# A helical minibinder against a blue copper domain

The surface covered here is a patch of loops and short stretches of strand on a blue (type 1) copper domain-containing protein from unclassified Gemmatimonadota. An 88-residue minibinder lies across it. All structures and binding outcomes below come from prediction, and none is measured.

Target sequence: MRTNQPLVNLAATAEVVIEGIRFWTDTVTISAGQAVKWVNRDNLEHTVTFDARNAARLSGSLPPKGELAIQFDQPGTYAYHCTPHPTMKGVVVVK

Starting binder: DDEEFYKFAEELIKDPERAKGAKKTLKKNLKKAKDLEEVLYALLEFLQYLIEEEGMKIDYDEFYKALKKAKSEKEMKKKFVELLKKAQ

Predicted starting complex, target first:
Amino acid sequence: MRTNQPLVNLAATAEVVIEGIRFWTDTVTISAGQAVKWVNRDNLEHTVTFDARNAARLSGSLPPKGELAIQFDQPGTYAYHCTPHPTMKGVVVVK
Amino acid sequence: DDEEFYKFAEELIKDPERAKGAKKTLKKNLKKAKDLEEVLYALLEFLQYLIEEEGMKIDYDEFYKALKKAKSEKEMKKKFVELLKKAQ
């Protein structure tokens, strides 16, 4: 399974809550090979859209009240935003 | 009233063209809102604009927590104005 797995297959190490059109804990740090789980508590669609072109394939969407898990295998700093809400910003730091 | 609300919102923004645009977006989003949750989202999106594009120093979390408790659009809009006036 690549990076955008269904909830039933989730292997999350860190959690980012989406509520009130914000990523709560907008910066999270994990080790390579670990995952981040986004939990959408809004009744709106949100996305985790990575800003760098070489990270674009990691991007995913969350339906209202949905969840998304993404595994990061390579160290780096992964800035992201929500496409419909471009001022919603976050960063995953992978060490 | 609605006229006073939109006038207040417009006056928060110094550049007339940005103010007109931001007001138009806020008005559109509030008019299409189907329930209180959508009113909340419209106000939060306007607040994000004020913080990011106009550089206003606003405690977003304080606004979210306060507005979320409102029981009507009228109450929520009144609270929004009160909080912004306090932040000025």
């Amino acid at each position: 399974m690549r990076t955008n797995q269904p909830l039933v297959n989730l292997a999350a190490t860190a959690e980012v809550v989406i509520e009130g059109i914000r990523f709560w804990t907008d910066t999270v740090t994990i080790s390579a090979g670990q995952a981040v789980k986004w939990v959408n508590r809004d009744n709106l669609e949100h996305t985790v859209t990575f800003d760098a072109r070489n990270a674009a394939r990691l991007s995913g969407s969350l339906p209202p009240k949905g969840e998304l898990a993404i595994q990061f295998d390579q160290p780096g700093t992964y800035a992201y935003h929500c496409t419909p809400h471009p001022t919603m910003k976050g960063v995953v730091v992978v060490k | 009233d609605d006229e006073e609300f939109y006038k207040f919102a417009e006056e928060l923004i110094k550049d007339p063209e940005r103010a007109k645009g931001a007001k138009k977006t806020l008005k559109k989003n509030l008019k299409k809102a189907k329930d209180l949750e959508e009113v909340l989202y419209a106000l939060l999106e306007f607040l994000q604009y004020l913080i990011e594009e106009e550089g206003m120093k606003i405690d977003y979390d304080e606004f979210y927590k306060a507005l979320k408790k409102a029981k009507s659009e009228k109450e929520m809009k009144k609270k929004f104005v009160e909080l912004l006036k306090k932040a000025q």

At the start, binder helix 3 covers target G20, I21, D42, N43, L44, H85 and T87, while helix 4 meets target E19, G20, R22 and W24. Substitutions are always in the binder, and each step is compared with the parent, the best design up to that point.

## The surface around target R22 and W24

Step 1. The Q48D variant is predicted to bind less avidly than the parent. On helix 3, Q48 rests against target I21 and hydrogen-bonds to its backbone and to target T87. Aspartate is shorter and cannot donate a hydrogen bond, which may explain why the variant has no reliable placement. The starting design remains the parent.

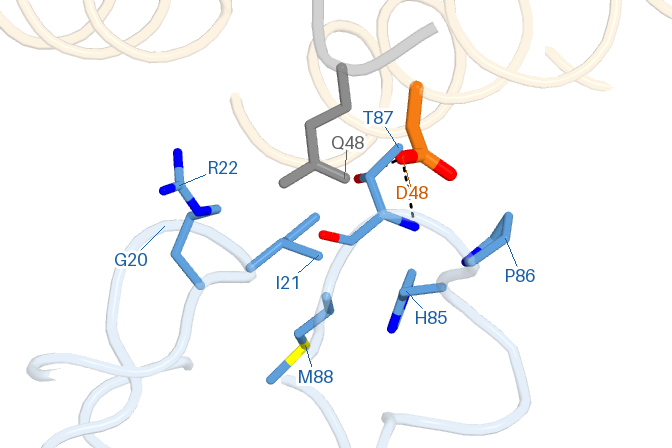
Q48D near target I21, R22 and T87, with the old side chain in gray, the new one in orange and target residues in blue. Each close-up shows one of several predicted models, with close polar atoms joined by dashes; a bond that most other predictions lack is treated as absent in the text.

Step 2. With E38G+Q48D+Y60H, predicted binding goes up. D48 now forms a salt bridge with target R22 and touches target T87. On helix 4, H60 keeps the tyrosine's hydrogen bond to the target G20 backbone and adds one to R22, while binder D61 loses its bridge to that arginine. Position 38 stays off the target before and after.

Since Q48D fares worse alone, its effect appears to depend on its companions, perhaps because the smaller histidine lets R22 settle toward D48. All three substitutions carry forward.

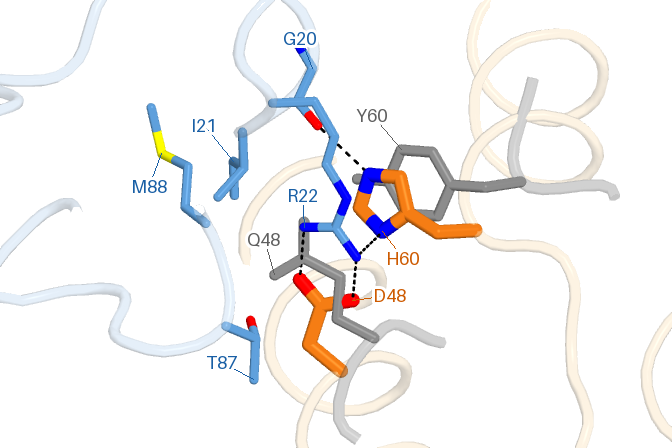
Q48D and Y60H beside target G20, I21, R22 and T87.

Step 3. For D61K, the prediction is a large rise in binding. In the parent, D61 on helix 4 touches only target W24. Lysine lies along target R22 and W24, hydrogen-bonds to the F23 backbone and forms a salt bridge with target D26. Binder Y64 and K65 also come against W24. A long chain with a positive tip plausibly suits this spot, covering the tryptophan while reaching polar partners beyond it. K61 joins the parent.

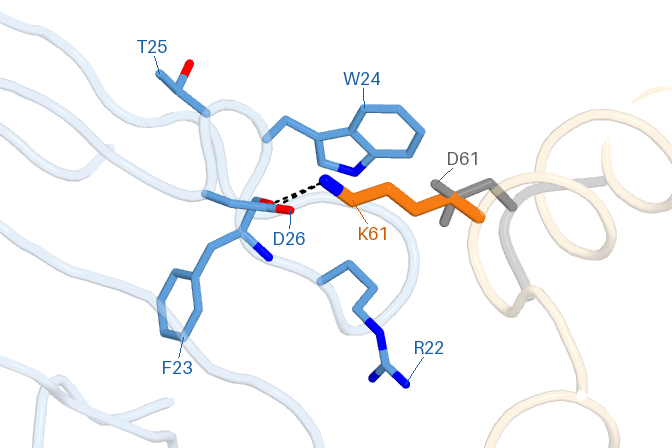
D61K with target R22, F23, W24 and D26.

## Helices 3 and 4 across the target loops

Step 4. In silico, E37T+E45A+H60F should lower affinity sharply. On helix 3, the parent's E37 only grazes target N43 and K65, but E45 contacts target I21 and hydrogen-bonds to H85. Alanine cannot make that bond, and phenylalanine cannot replace the bonds from H60 to target G20 and R22. The variant cannot be docked with confidence, and the loss cannot be assigned to one substitution. The parent stands.

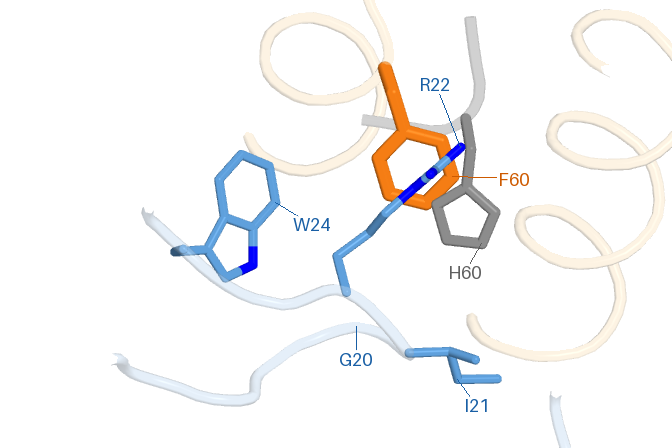
H60F beside target G20, I21, R22 and W24.

Step 5. Swapping in Y64L is expected to leave a much weaker binder. Y64 on helix 4 spans target E19, G20 and W24 and hydrogen-bonds to E19, whereas leucine retains only G20. The site seems to need the ring's reach and the hydroxyl, so being hydrophobic is not enough. Y64 stays.

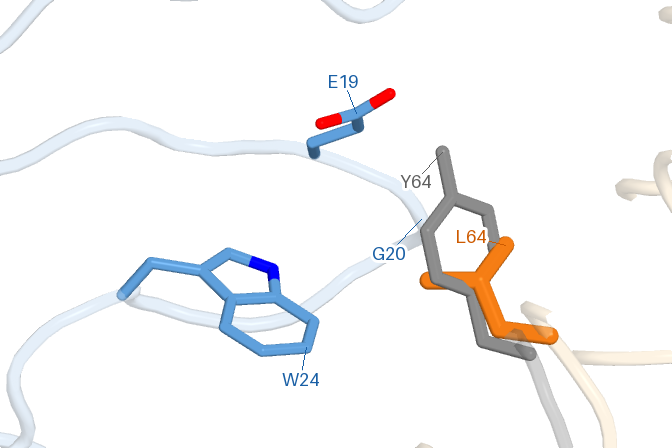
Y64L among target E19, G20 and W24.

Step 6. The Y41H+D48E+A87N variant is expected to bind far less avidly than the parent. Y41 on helix 3 covers target I21, D42, N43 and L44 and hydrogen-bonds to the N43 backbone. Histidine holds only D42 and L44. Binder E37 picks up a bond to that backbone but sits near the like-charged target D42, and binder E45 loses its packing against target H85.

E48 preserves the aspartate's bridge to target R22 and bond to T87, and binder position 87, on helix 5, remains away from the interface. Y41H is thus the main suspect, though it is not isolated. None of the three is kept.

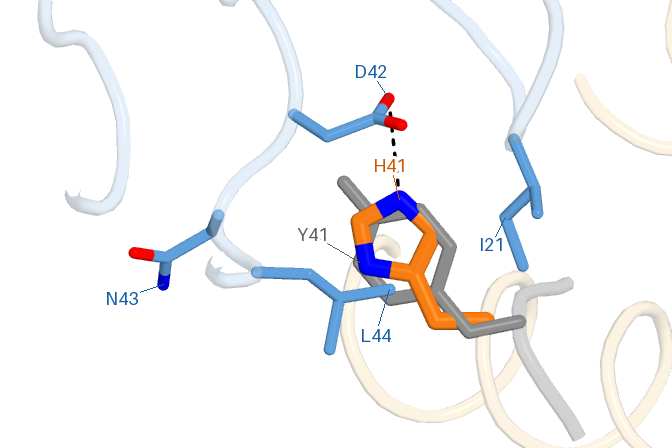
Y41H against target I21, D42, N43 and L44.

Step 7. With E37M+E45K, predicted binding drops steeply, and no dependable complex emerges. E37 has only a marginal contact to lose, while E45 supplies packing against target I21 and the hydrogen bond to H85. Reversing the charge at 45 may spoil that pairing, but as in step 4, position 37 changes too. Both glutamates stay.

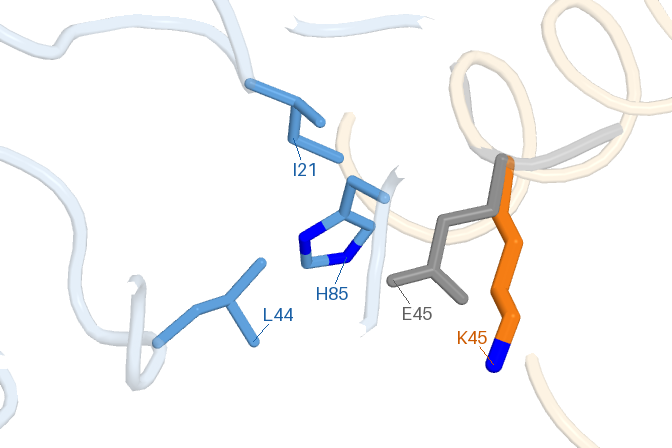
E45K near target I21, L44 and H85, with the variant laid onto the parent's pose.

## The edge at target T87 and the loop between the helices

Step 8. For E52I, the model has binding going down. Glutamate and isoleucine at this helix 3 position both lean against target T87, so the contacts do not explain the decline. The substitution is dropped.

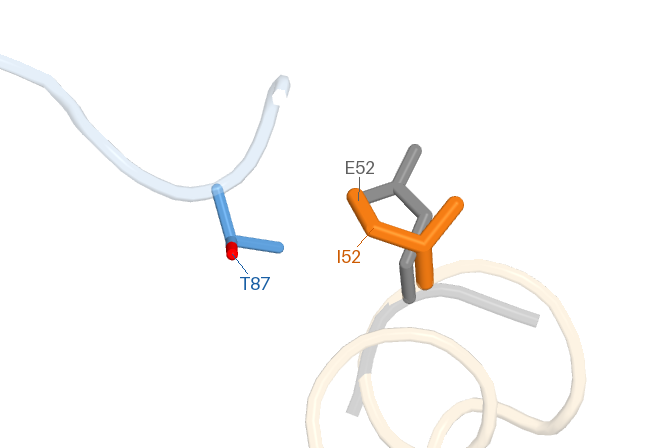
E52I next to target T87.

Step 9. In silico, E52L+I58D should raise affinity. L52 touches target T87, just as glutamate does. In the binder loop, I58 has no lasting contact with the target, whereas D58 forms a salt bridge with target R22, joining D48 around that arginine. Binder H60 also gains contact with target I21. The new bridge is an attractive explanation, although leucine may contribute, since it generally suits a helix better than isoleucine. Both substitutions carry forward.

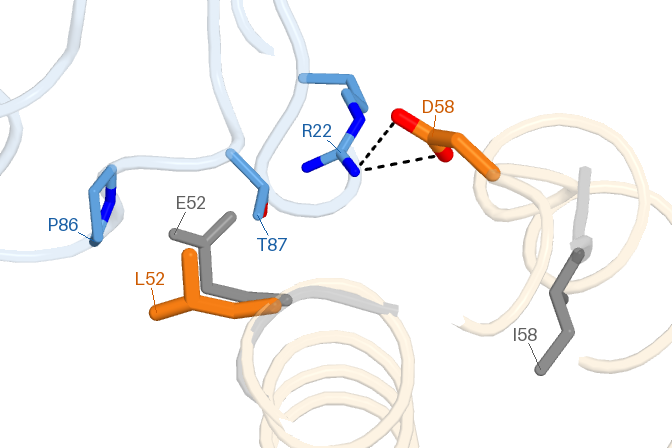
E52L and I58D with target R22, P86 and T87.

Step 10. Swapping in D48N is predicted to give a much weaker binder. Asparagine is about the same size, still touches target R22 and T87, and bonds to the I21 backbone, but it loses the salt bridge and the bond to T87. Binder E45 loses target I21 and its bond to H85, and binder Y41 loses packing against target N43. New contacts from binder E37 and H60 apparently do not compensate. In this parent, the charge at 48 seems to hold the wider interface in register. D48 stays.

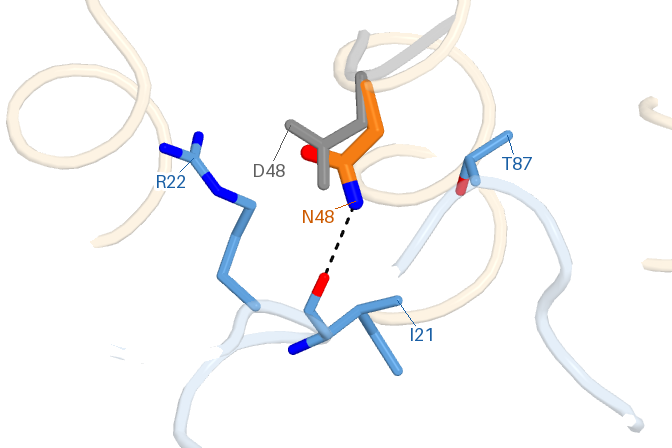
D48N near target I21, R22 and T87, with the old binder laid onto the new pose.

## The patch from target D42 to L44

Step 11. The Y41K variant is predicted to bind much less avidly than the parent. Lysine might seem a natural partner for target D42, but it removes the broad ring that covers target I21 and D42 through L44. The model finds no convincing placement, which suggests that an opposite charge cannot replace that fit. Y41 stays.

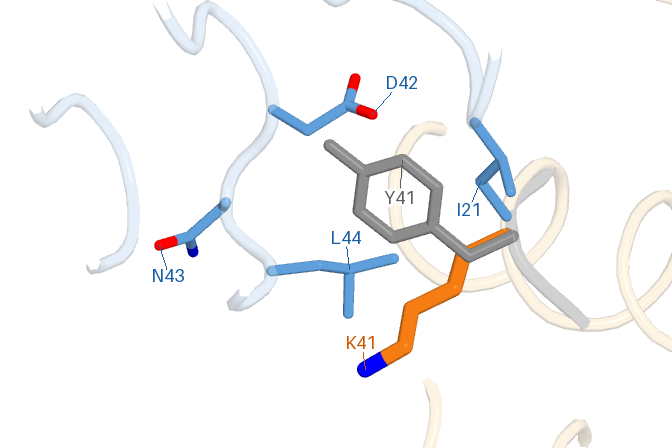
Y41K near target I21, D42, N43 and L44, with the variant laid onto the parent's pose.

Step 12. With E37Y+Y41P+K61R, predicted binding falls a long way, and the binder's position becomes uncertain. Proline removes the Y41 contacts and probably distorts helix 3. That could suffice, so little can be inferred about tyrosine at the peripheral position 37, or about arginine replacing K61 against target W24. The parent is unchanged.

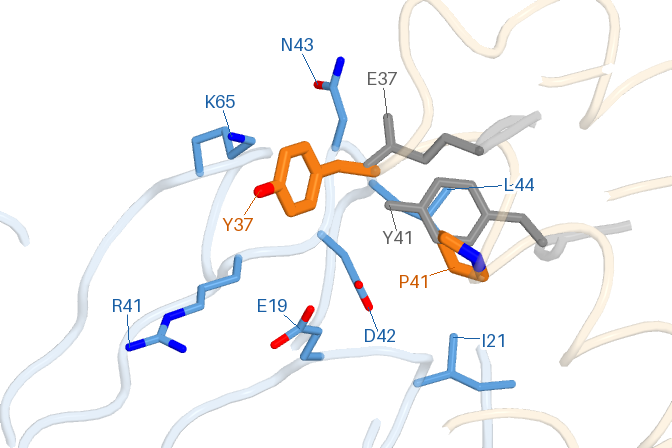
Y41P and E37Y near target I21, D42, N43, L44 and K65.

## Polar side chains around the target I21 to W24 segment

Step 13. For D58N, computed binding goes down. The loop residue still reaches target R22, but a neutral hydrogen bond replaces the salt bridge. This single change suggests that the charge itself helps, supporting a role for D58 in step 9. The aspartate is retained.

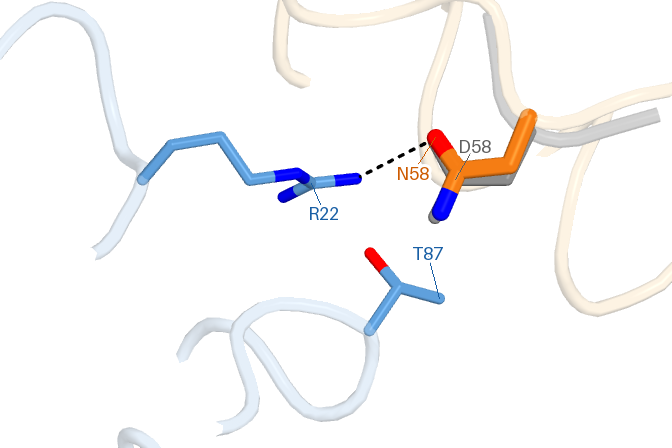
D58N beside target R22 and T87.

Step 14. In silico, E45F should lower affinity. Phenylalanine keeps contact with target I21 and H85 and adds target L44, but cannot hydrogen-bond to H85. Binder L44 gains contact with target I21 as binder H60 loses it. The extra hydrophobic coverage apparently does not repay the lost polar pairing, and E45 stays.

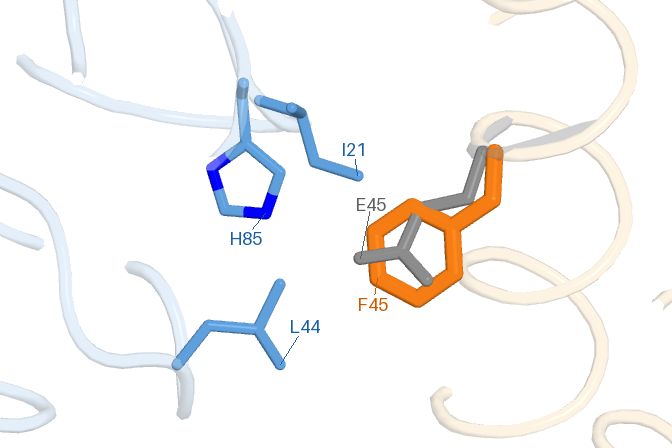
E45F among target I21, L44 and H85.

Step 15. Swapping in K61L should, by prediction, leave a far weaker binder. Leucine still lies against target R22 and W24 but cannot bond to the F23 backbone. Binder H60 loses target I21, while D48 gains packing against target T87. As neither aspartate nor leucine matches lysine here, its long reach and amino tip probably matter. The D26 bridge from step 3 is absent in this parent, so the backbone bond is the more consistent explanation. K61 stays.

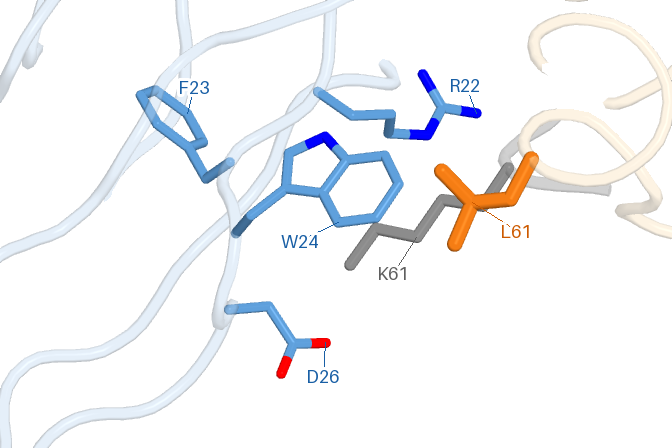
K61L with target R22, F23, W24 and D26.

Step 16. The Y41R variant is expected to bind far less avidly than the parent. Arginine keeps the hydrogen bond to the target N43 backbone but nestles only against target L44, giving up I21 and D42. Binder E45 loses packing against target H85, and binder H60 loses target I21. The backbone bond evidently cannot stand in for the tyrosine's broad coverage, and the substitution is dropped.

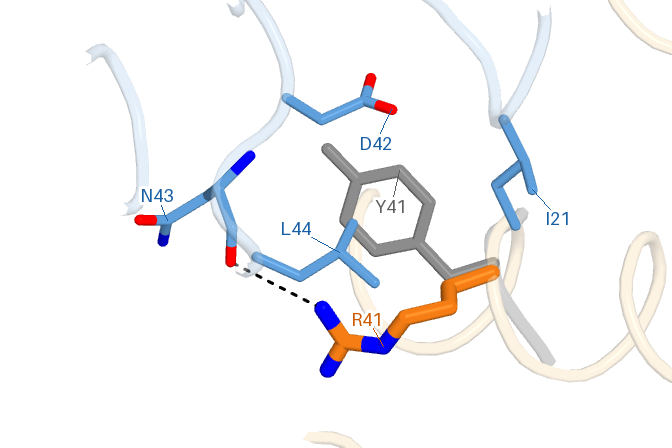
Y41R against target I21, D42, N43 and L44.

## What this surface asks of a binder

The best design is the step 9 variant, carrying E38G+Q48D+E52L+I58D+Y60H+D61K. It is predicted to bind far better than the start, with a confidently modelled interface.

Final binder: DDEEFYKFAEELIKDPERAKGAKKTLKKNLKKAKDLEGVLYALLEFLDYLILEEGMKDDHKEFYKALKKAKSEKEMKKKFVELLKKAQ

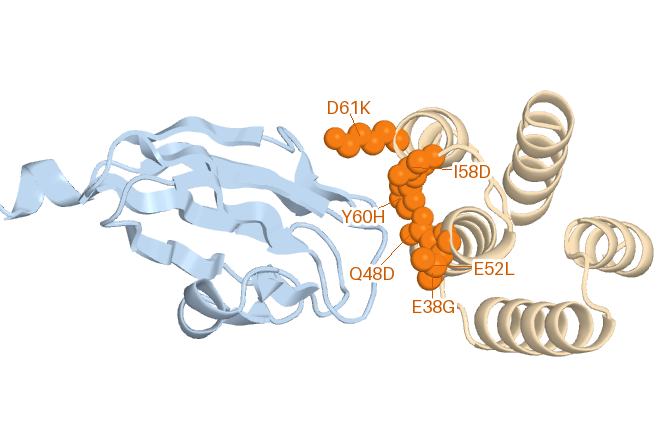
The whole final complex, with the target in pale blue, the binder in pale orange and side chains that differ from the start as orange spheres.

The predictions favor surrounding target R22 with carboxylates at binder positions 48 and 58, accompanied by H60, which also bonds to the target G20 backbone. They favor tyrosine at 41 to cover target I21 and D42 through L44, and tyrosine at 64 to span target E19, G20 and W24. Position 61 does best with lysine, lying along target W24 and reaching the F23 backbone, and position 45 with glutamate, bonding to target H85.

Binder L44 against target G20, K65 against W24 and K68 paired with E19 complete the interface but are never varied. G38 and L52 arrive alongside other changes, so their own value is unresolved.

The predictions disfavor neutralizing either aspartate in the finished interface, replacing the tyrosines with smaller or positively charged residues, and trading a hydrogen-bonding side chain for a purely hydrophobic one. They also caution against judging a residue apart from its neighbors, since D48 fares poorly alone in the starting design yet appears central once the residues around it have changed.